The target is an ArsR family transcriptional regulator from the Sulfolobaceae, or possibly one domain of it. Its site is mostly helical and takes in both ends of the chain.

Target sequence: MTAKELLNPSILKILYILFKEGEINISKLAKETKLNYSTLLKYIEILEQKKLIEVIRGDRSKIIRLNYANPKVIILKNLFEELEDI

Starting minibinder: MLEKLLKKFLRAAKEGDEKEAFKAMKEIVKEMKKEVGLDDEIEEKIYRILVLIYSLVKLFDGPTEEDIDELAEVLTKIFEKIIKKIKKRKQ

Co-folded model of the target and the binder:
Amino acid sequence: MTAKELLNPSILKILYILFKEGEINISKLAKETKLNYSTLLKYIEILEQKKLIEVIRGDRSKIIRLNYANPKVIILKNLFEELEDI
Amino acid sequence: MLEKLLKKFLRAAKEGDEKEAFKAMKEIVKEMKKEVGLDDEIEEKIYRILVLIYSLVKLFDGPTEEDIDELAEVLTKIFEKIIKKIKKRKQ
């Protein structure tokens, strides 16, 4: 993932919602981002491939959360916290 | 202009030039002070935000020059929103 892809408004919105919610099912994430399902799936695949998120796949649902084992995610968390506090 | 300074900062970050990145950070803060008053606590938070952005640029695959232009546009909107938020507090 390039820095451009990370700073894409839709990707930032996904990451910010995950930061705020902790974890969320994909249907609710689509509603909150206002993205159509196919577009959201493309971004989820990118974010998962880059290890920024985890996707927990159940029988009927996908649960999405930030991958806090990744140092890039820790830096993103700190950035989101500073942006909220300022 | 804020966007030009953000491009300068992002290029320095891409190249790992900490001295030039910090110089650009000071210029960004100075430019923001033309728009809104910054107390010491807010100014320090802006520097922390810029350091975090520097770290993200360093950790992701190196951006192209085209990426720098697009990143600068996104960051300009973020910093304009920060300025607006600071102005709203001072009303």

All structures and binding outcomes here are computed predictions, with no assay behind them. Each candidate is made from the template, the best design so far, and compared with it. Mutated residues always belong to the binder, and their contact partners to the target.

The first candidate has glutamate in place of both Leu56, which lies against Ile75 and Leu76, and Leu71, which meets Leu7. Against the template, it loses on predicted affinity. Glu56 touches Leu6 and Ile75, while Glu71 keeps Leu7, reaches Ala3 and hydrogen-bonds to the Lys4 backbone. Burying charges against hydrophobic side chains probably costs more than that bond repays.

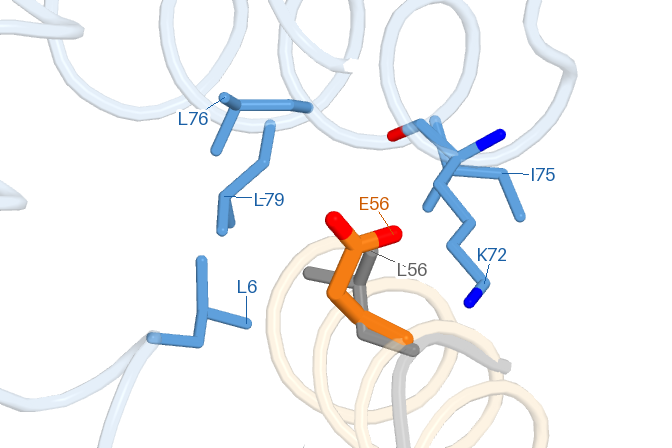
Glutamate in place of Leu56 near target Leu6, Ile75 and Leu76, with the old side chain gray, the new one orange and target residues blue. Only one of the repeated predictions is pictured each time, with dashes for its possible hydrogen bonds; the description keeps to bonds found in a majority of the models.

Next come phenylalanine in place of Leu59, glutamine in place of Leu75 and valine in place of Ile82. Leu59 touches Lys72 and Ile75, Ile82 touches Ile86, and binder Leu75 has no stable partner. Grafting these onto the template loosens its predicted grip. Phe59 and Val82 keep the same partners, so the contacts leave the loss unexplained.

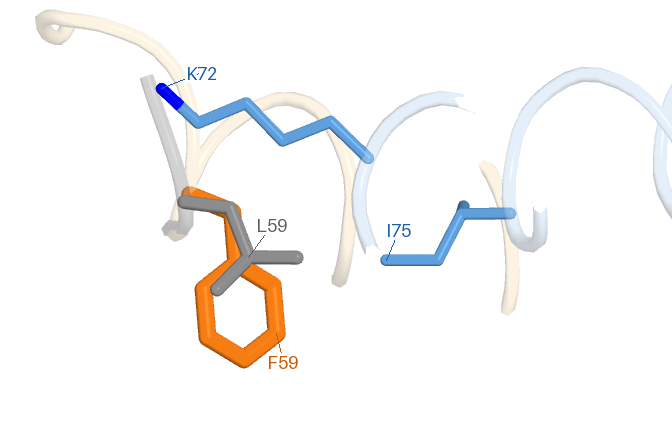
Phenylalanine in place of Leu59, beside target Lys72 and Ile75.

Another candidate carries alanine in place of Leu56, threonine in place of Phe60 and isoleucine in place of Leu75. Leu56 covers Ile75 and Leu76, Phe60 rests on the target's Leu6, Leu52 and Lys72, and binder Leu75 makes no lasting contact. Predicted binding is greatly reduced. Ala56 only grazes Ile75 and Thr60 reaches just Ala3, so the smaller side chains probably leave hydrophobic surface uncovered.

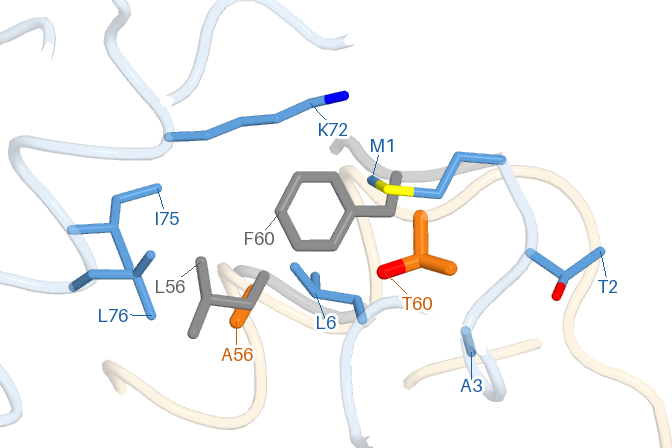
Threonine in place of Phe60 and alanine in place of Leu56, with target Ala3, Leu6, Ile75 and Leu76.

Phenylalanine in place of Ile42, which touches Ile86, is paired with alanine in place of Leu52, which spans Asn78 and Leu79. This mutant looks like a step backward in the model. Phe42 keeps Ile86, but Ala52 gives up Asn78 and binder Ile49 loses Ile86. Thinner packing is a plausible cause.

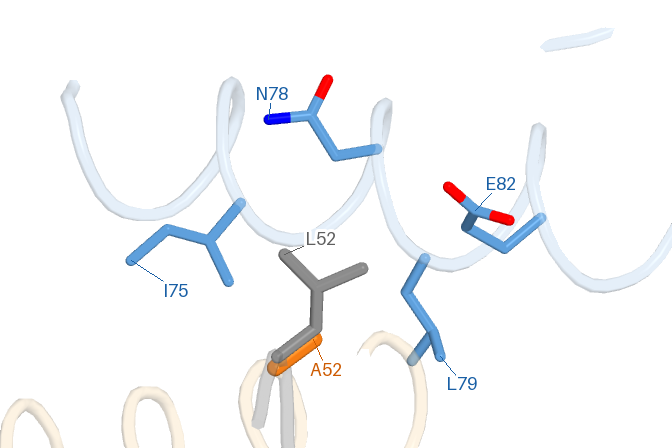
Alanine in place of Leu52, facing target Asn78 and Leu79.

The next mutations are leucine in place of Phe60, glutamate in place of Asp61 and threonine in place of Asp67. Phe60 sits on the target's Leu6, Leu52 and Lys72, Asp61 brushes its first three residues, and Asp67 touches Lys4. This variant wins on predicted affinity by a wide margin and becomes the template, with all three carried forward.

Leu60 settles against Met1, Ala3 and Leu6, and Thr67 meets Ala3. Glu61 forms a backbone-to-backbone hydrogen bond with Met1 and a salt bridge with Lys50. Nearby, binder Leu56 gains Leu6, and binder Glu70 and Val74 gain Leu7. Together the mutations seem to seat the binder's loop against the target's N-terminus, though none can be credited alone.

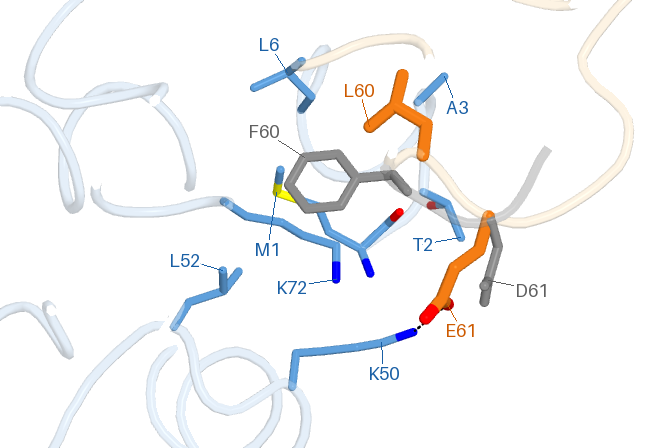
Leucine in place of Phe60 and glutamate in place of Asp61, with target Met1, Ala3, Leu6 and Lys50.

Aspartate in place of Glu61, the partner of Met1 and Lys50, comes with methionine in place of Leu71, which touches Leu7. Grafting them on leaves the predicted grip about unchanged, and the template stays. Asp61 keeps the backbone bond to Met1 but loses Lys50, while Met71 adds Ala3. The salt bridge may therefore be dispensable.

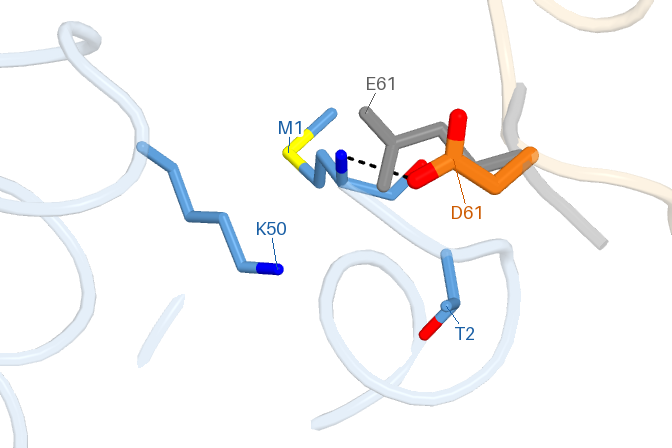
Aspartate in place of Glu61, with target Met1, Thr2 and Lys50.

A further candidate has arginine in place of Leu59, phenylalanine in place of Leu60 and glutamine in place of Glu70. Leu59 touches Lys72, Leu60 meets Met1, Ala3 and Leu6, and Glu70 pairs with Lys4 and touches Leu7. Computed binding is reduced. Arg59 adds Ile75, Phe60 trades Ala3 for Lys72, and Gln70 loses the salt bridge. That lost pairing, or a positive charge beside Lys72, could contribute.

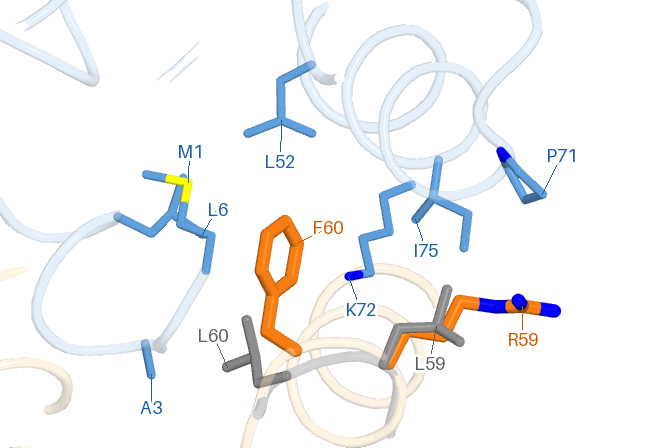
Phenylalanine in place of Leu60 and arginine in place of Leu59, with target Ala3, Leu6, Lys72 and Ile75.

Arginine in place of Leu52, which lies on Asn78 and Leu79, joins phenylalanine in place of Leu60 and aspartate in place of Glu61, both at Met1. In the prediction, this looks like a long step backward. The binder shifts: Arg52 adds Glu82, Phe60 moves to the target's Leu7, Leu52 and Lys72, and Asp61 only skims Glu5. Releasing the N-terminus and putting charge against Leu79 probably both hurt.

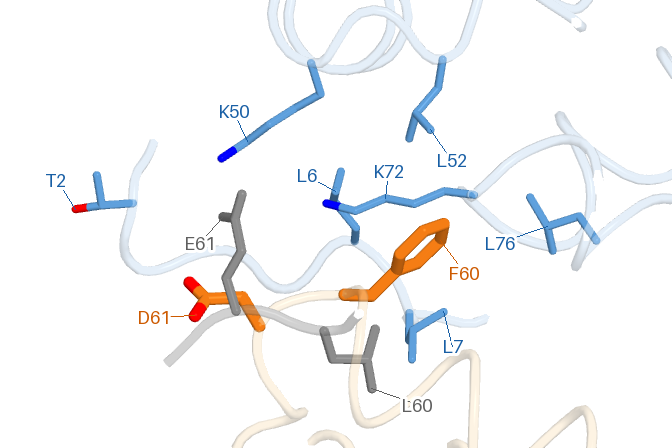
Phenylalanine in place of Leu60 and aspartate in place of Glu61, with target Leu7, Lys50, Leu52 and Lys72.

In the binder's third helix go methionine in place of Lys45, valine in place of Ile49 and phenylalanine in place of Ile53. Lys45 touches Ile86, Ile49 meets Glu82, Leu83 and Ile86, and Ile53 meets Leu79. The variant loses heavily on predicted affinity. No reliable binding arrangement emerges, so new contacts cannot be read. Reshaping this hydrophobic face may spoil its fit.

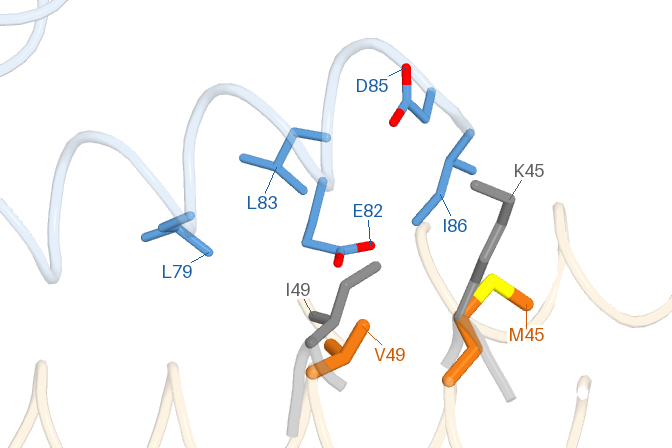
Valine in place of Ile49 and methionine in place of Lys45, with target Glu82, Leu83 and Ile86.

The following candidate uses leucine in place of Glu61, histidine in place of Thr67 and tyrosine in place of Ile82. The originals contact Met1 and Lys50, Ala3, and Ile86, respectively. These mutations greatly loosen the modelled grip. Tyr82 keeps Ile86, but Leu61 and His67 find no stable partner, and binder Leu60 loses Met1. The loop's detachment is a likely cause.

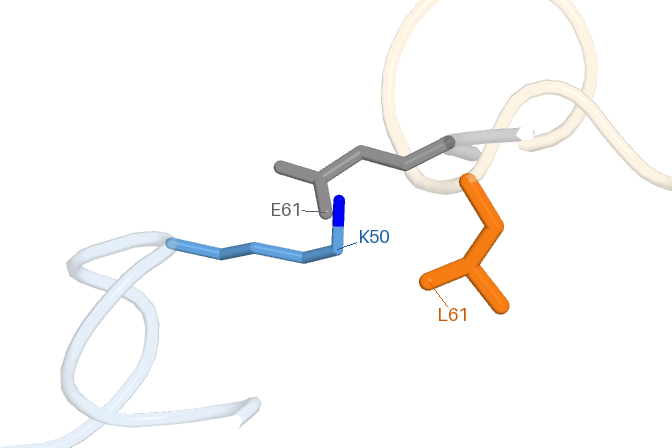
Leucine in place of Glu61 with target Lys50, the old binder laid onto the new pose.

Phenylalanine in place of Leu56, which touches Leu6 and Ile75, accompanies methionine in place of Leu60, which meets Met1, Ala3 and Leu6. Predicted binding falls sharply. Phe56 exchanges Leu6 for Leu76, Met60 retains only Ala3, and binder Glu61 loses its backbone-to-backbone bond with Met1. Both replacements are hydrophobic, so shape evidently matters too.

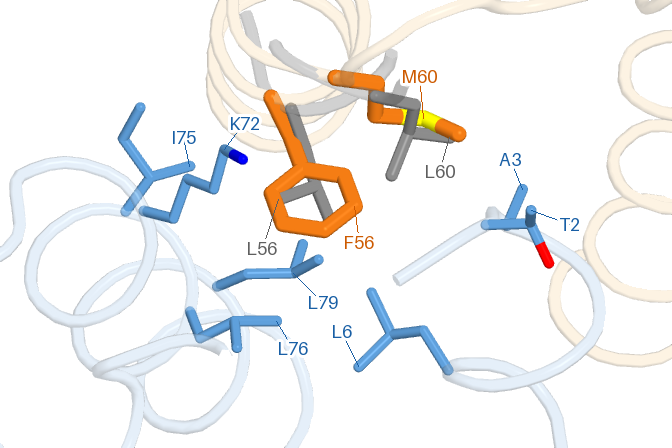
Phenylalanine in place of Leu56 and methionine in place of Leu60, with target Ala3, Leu6, Ile75 and Leu76.

Methionine in place of Glu61, which holds Met1 and Lys50, is combined with phenylalanine in place of Ile82, which touches Ile86. The modelled mutant looks like a major setback. Met61 merely brushes Ala3, and although Phe82 keeps Ile86, binder Ile49 loses it. As with Leu61 and Tyr82, a hydrophobic loop residue and a bulky ring may disturb opposite ends of the interface.

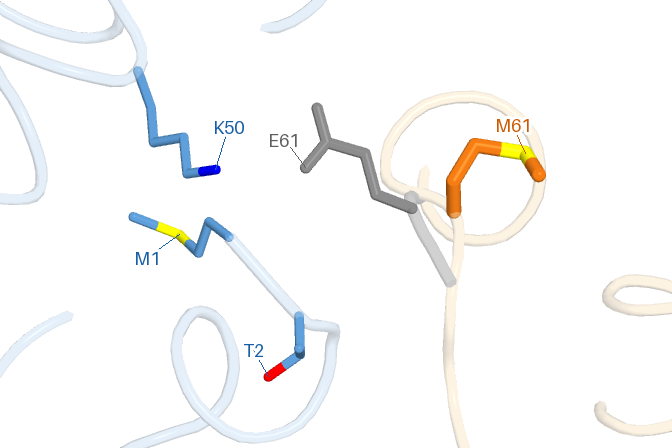
Methionine in place of Glu61, with target Met1, Thr2 and Lys50.

Phenylalanine in place of Leu60 and aspartate in place of Glu61 now appear by themselves, replacing residues that both engage Met1. Against the template, the pair loses on predicted affinity. Phe60 touches Leu6 and Lys72, Asp61 grazes Ala3, and neither holds Met1. Since Asp61 is tolerated alongside Leu60 and Met71, the ring is the likelier culprit. The same pair fares worse with Arg52, suggesting that arginine carries its own cost.

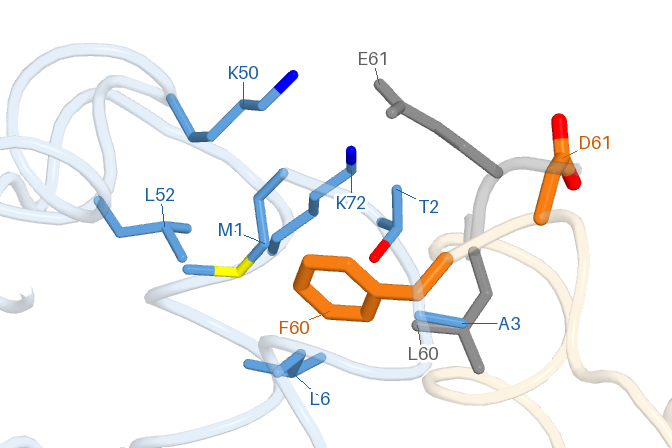
Phenylalanine in place of Leu60 and aspartate in place of Glu61, with target Met1, Ala3, Leu6 and Lys72.

Another set comprises methionine in place of Leu59, valine in place of Glu61 and asparagine in place of Arg89. Leu59 touches Lys72, Glu61 holds Met1 and Lys50, and Arg89 hydrogen-bonds to the Ile86 backbone. Grafting these on weakens the predicted grip. Met59 adds Pro71 and Ile75, but Val61 and Asn89 make only glancing contact. The lost polar bonds probably outweigh the added packing.

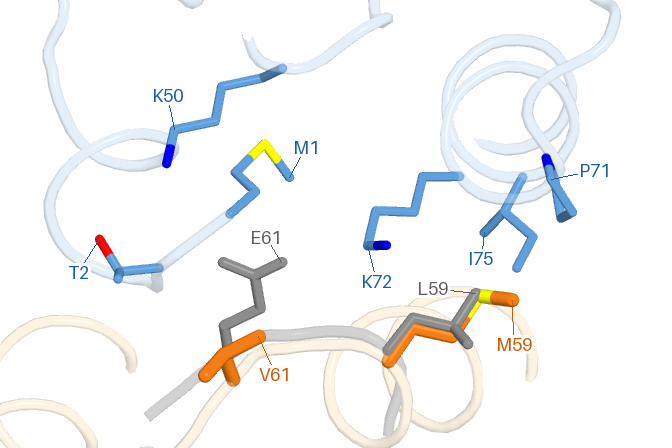
Methionine in place of Leu59 and valine in place of Glu61, with target Met1, Lys50, Pro71 and Lys72.

Glutamine in place of Leu52, which covers Asn78 and Leu79, goes with glycine in place of Leu59, which touches Lys72. Computed binding is much reduced. Gln52 keeps its partners, adds Ile75 and hydrogen-bonds to the Leu79 backbone. Gly59 has no lasting contact, however, and binder Leu60 and Glu61 no longer rest on Met1. Glycine may loosen the helix end that positions the loop.

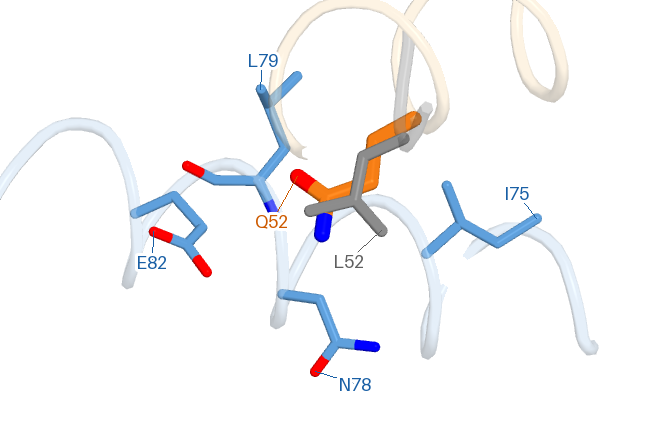
Glutamine in place of Leu52, with target Ile75, Asn78 and Leu79.

Next are serine in place of Lys45, asparagine in place of Leu60 and glutamine in place of Glu61. Lys45 touches Ile86, and the other two engage Met1. This mutant looks like a large step backward in the model. Ser45 hydrogen-bonds to Glu82, and Asn60 to Lys72 and the Ala3 backbone, but Gln61 has no stable partner. New polar bonds apparently cannot replace leucine's packing and the hold on Met1.

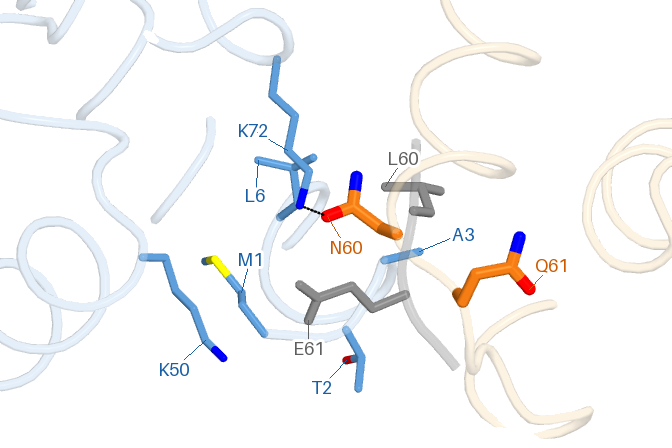
Asparagine in place of Leu60 and glutamine in place of Glu61, with target Met1, Ala3, Leu6 and Lys72.

Valine in place of Pro63, which has no steady partner, is paired with lysine in place of Val74, which touches Leu7. This variant wins on predicted affinity and becomes the template. Val63 only skims Ala3, and Lys74 still meets Leu7, presumably through its hydrocarbon stem. Binder Glu61 now touches Thr2 rather than resting on Met1 and adds a backbone bond to Ala3, while binder Thr67 gains Leu7. Removing proline may let the loop settle, but the two mutations are not separated.

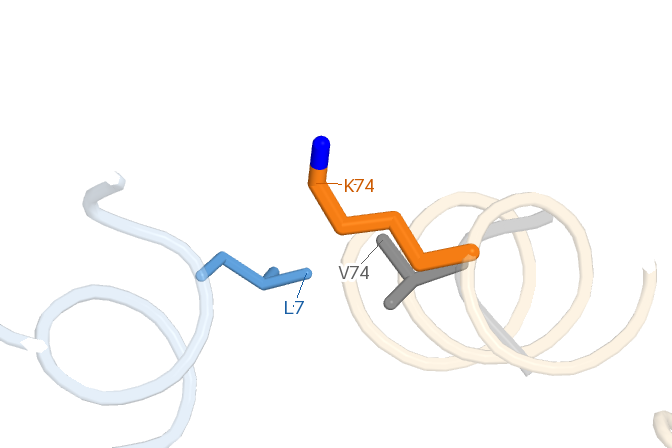
Lysine in place of Val74, beside target Leu7.

That candidate is the best overall, carrying Leu60, Glu61, Val63, Thr67 and Lys74. Its interface is modelled with confidence, and it is predicted to bind far better than the start.

Final sequence: MLEKLLKKFLRAAKEGDEKEAFKAMKEIVKEMKKEVGLDDEIEEKIYRILVLIYSLVKLLEGVTEETIDELAEKLTKIFEKIIKKIKKRKQ

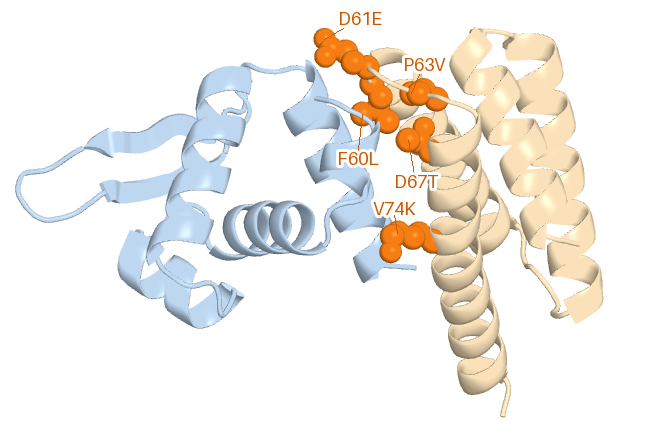
The final complex, with the target pale blue, the binder pale orange and side chains that differ from the start as orange spheres.

The predictions favor aliphatic side chains at binder Ile49, Leu52, Ile53 and Leu56, covering the target from Ile75 to Ile86, with binder Arg48 pairing with target Glu82. In the loop, they favor leucine at 60 against target Met1, Ala3 and Leu6, and an acidic residue at 61 whose backbone bonds to the target's N-terminus. Binder Thr67, Glu70, Leu71 and Lys74 surround target Leu7, while binder Lys85 and Arg89 offer hydrogen bonds to the target's C-terminal backbone.

Most mutations come in groups, so individual blame is tentative. Still, the predictions discourage charged or very small residues at binder positions 52 and 56, glycine at 59, hydrophobic residues at 61, and aromatic rings at 56, 60 and 82. Above all, they favor keeping the loop seated on the target's N-terminus.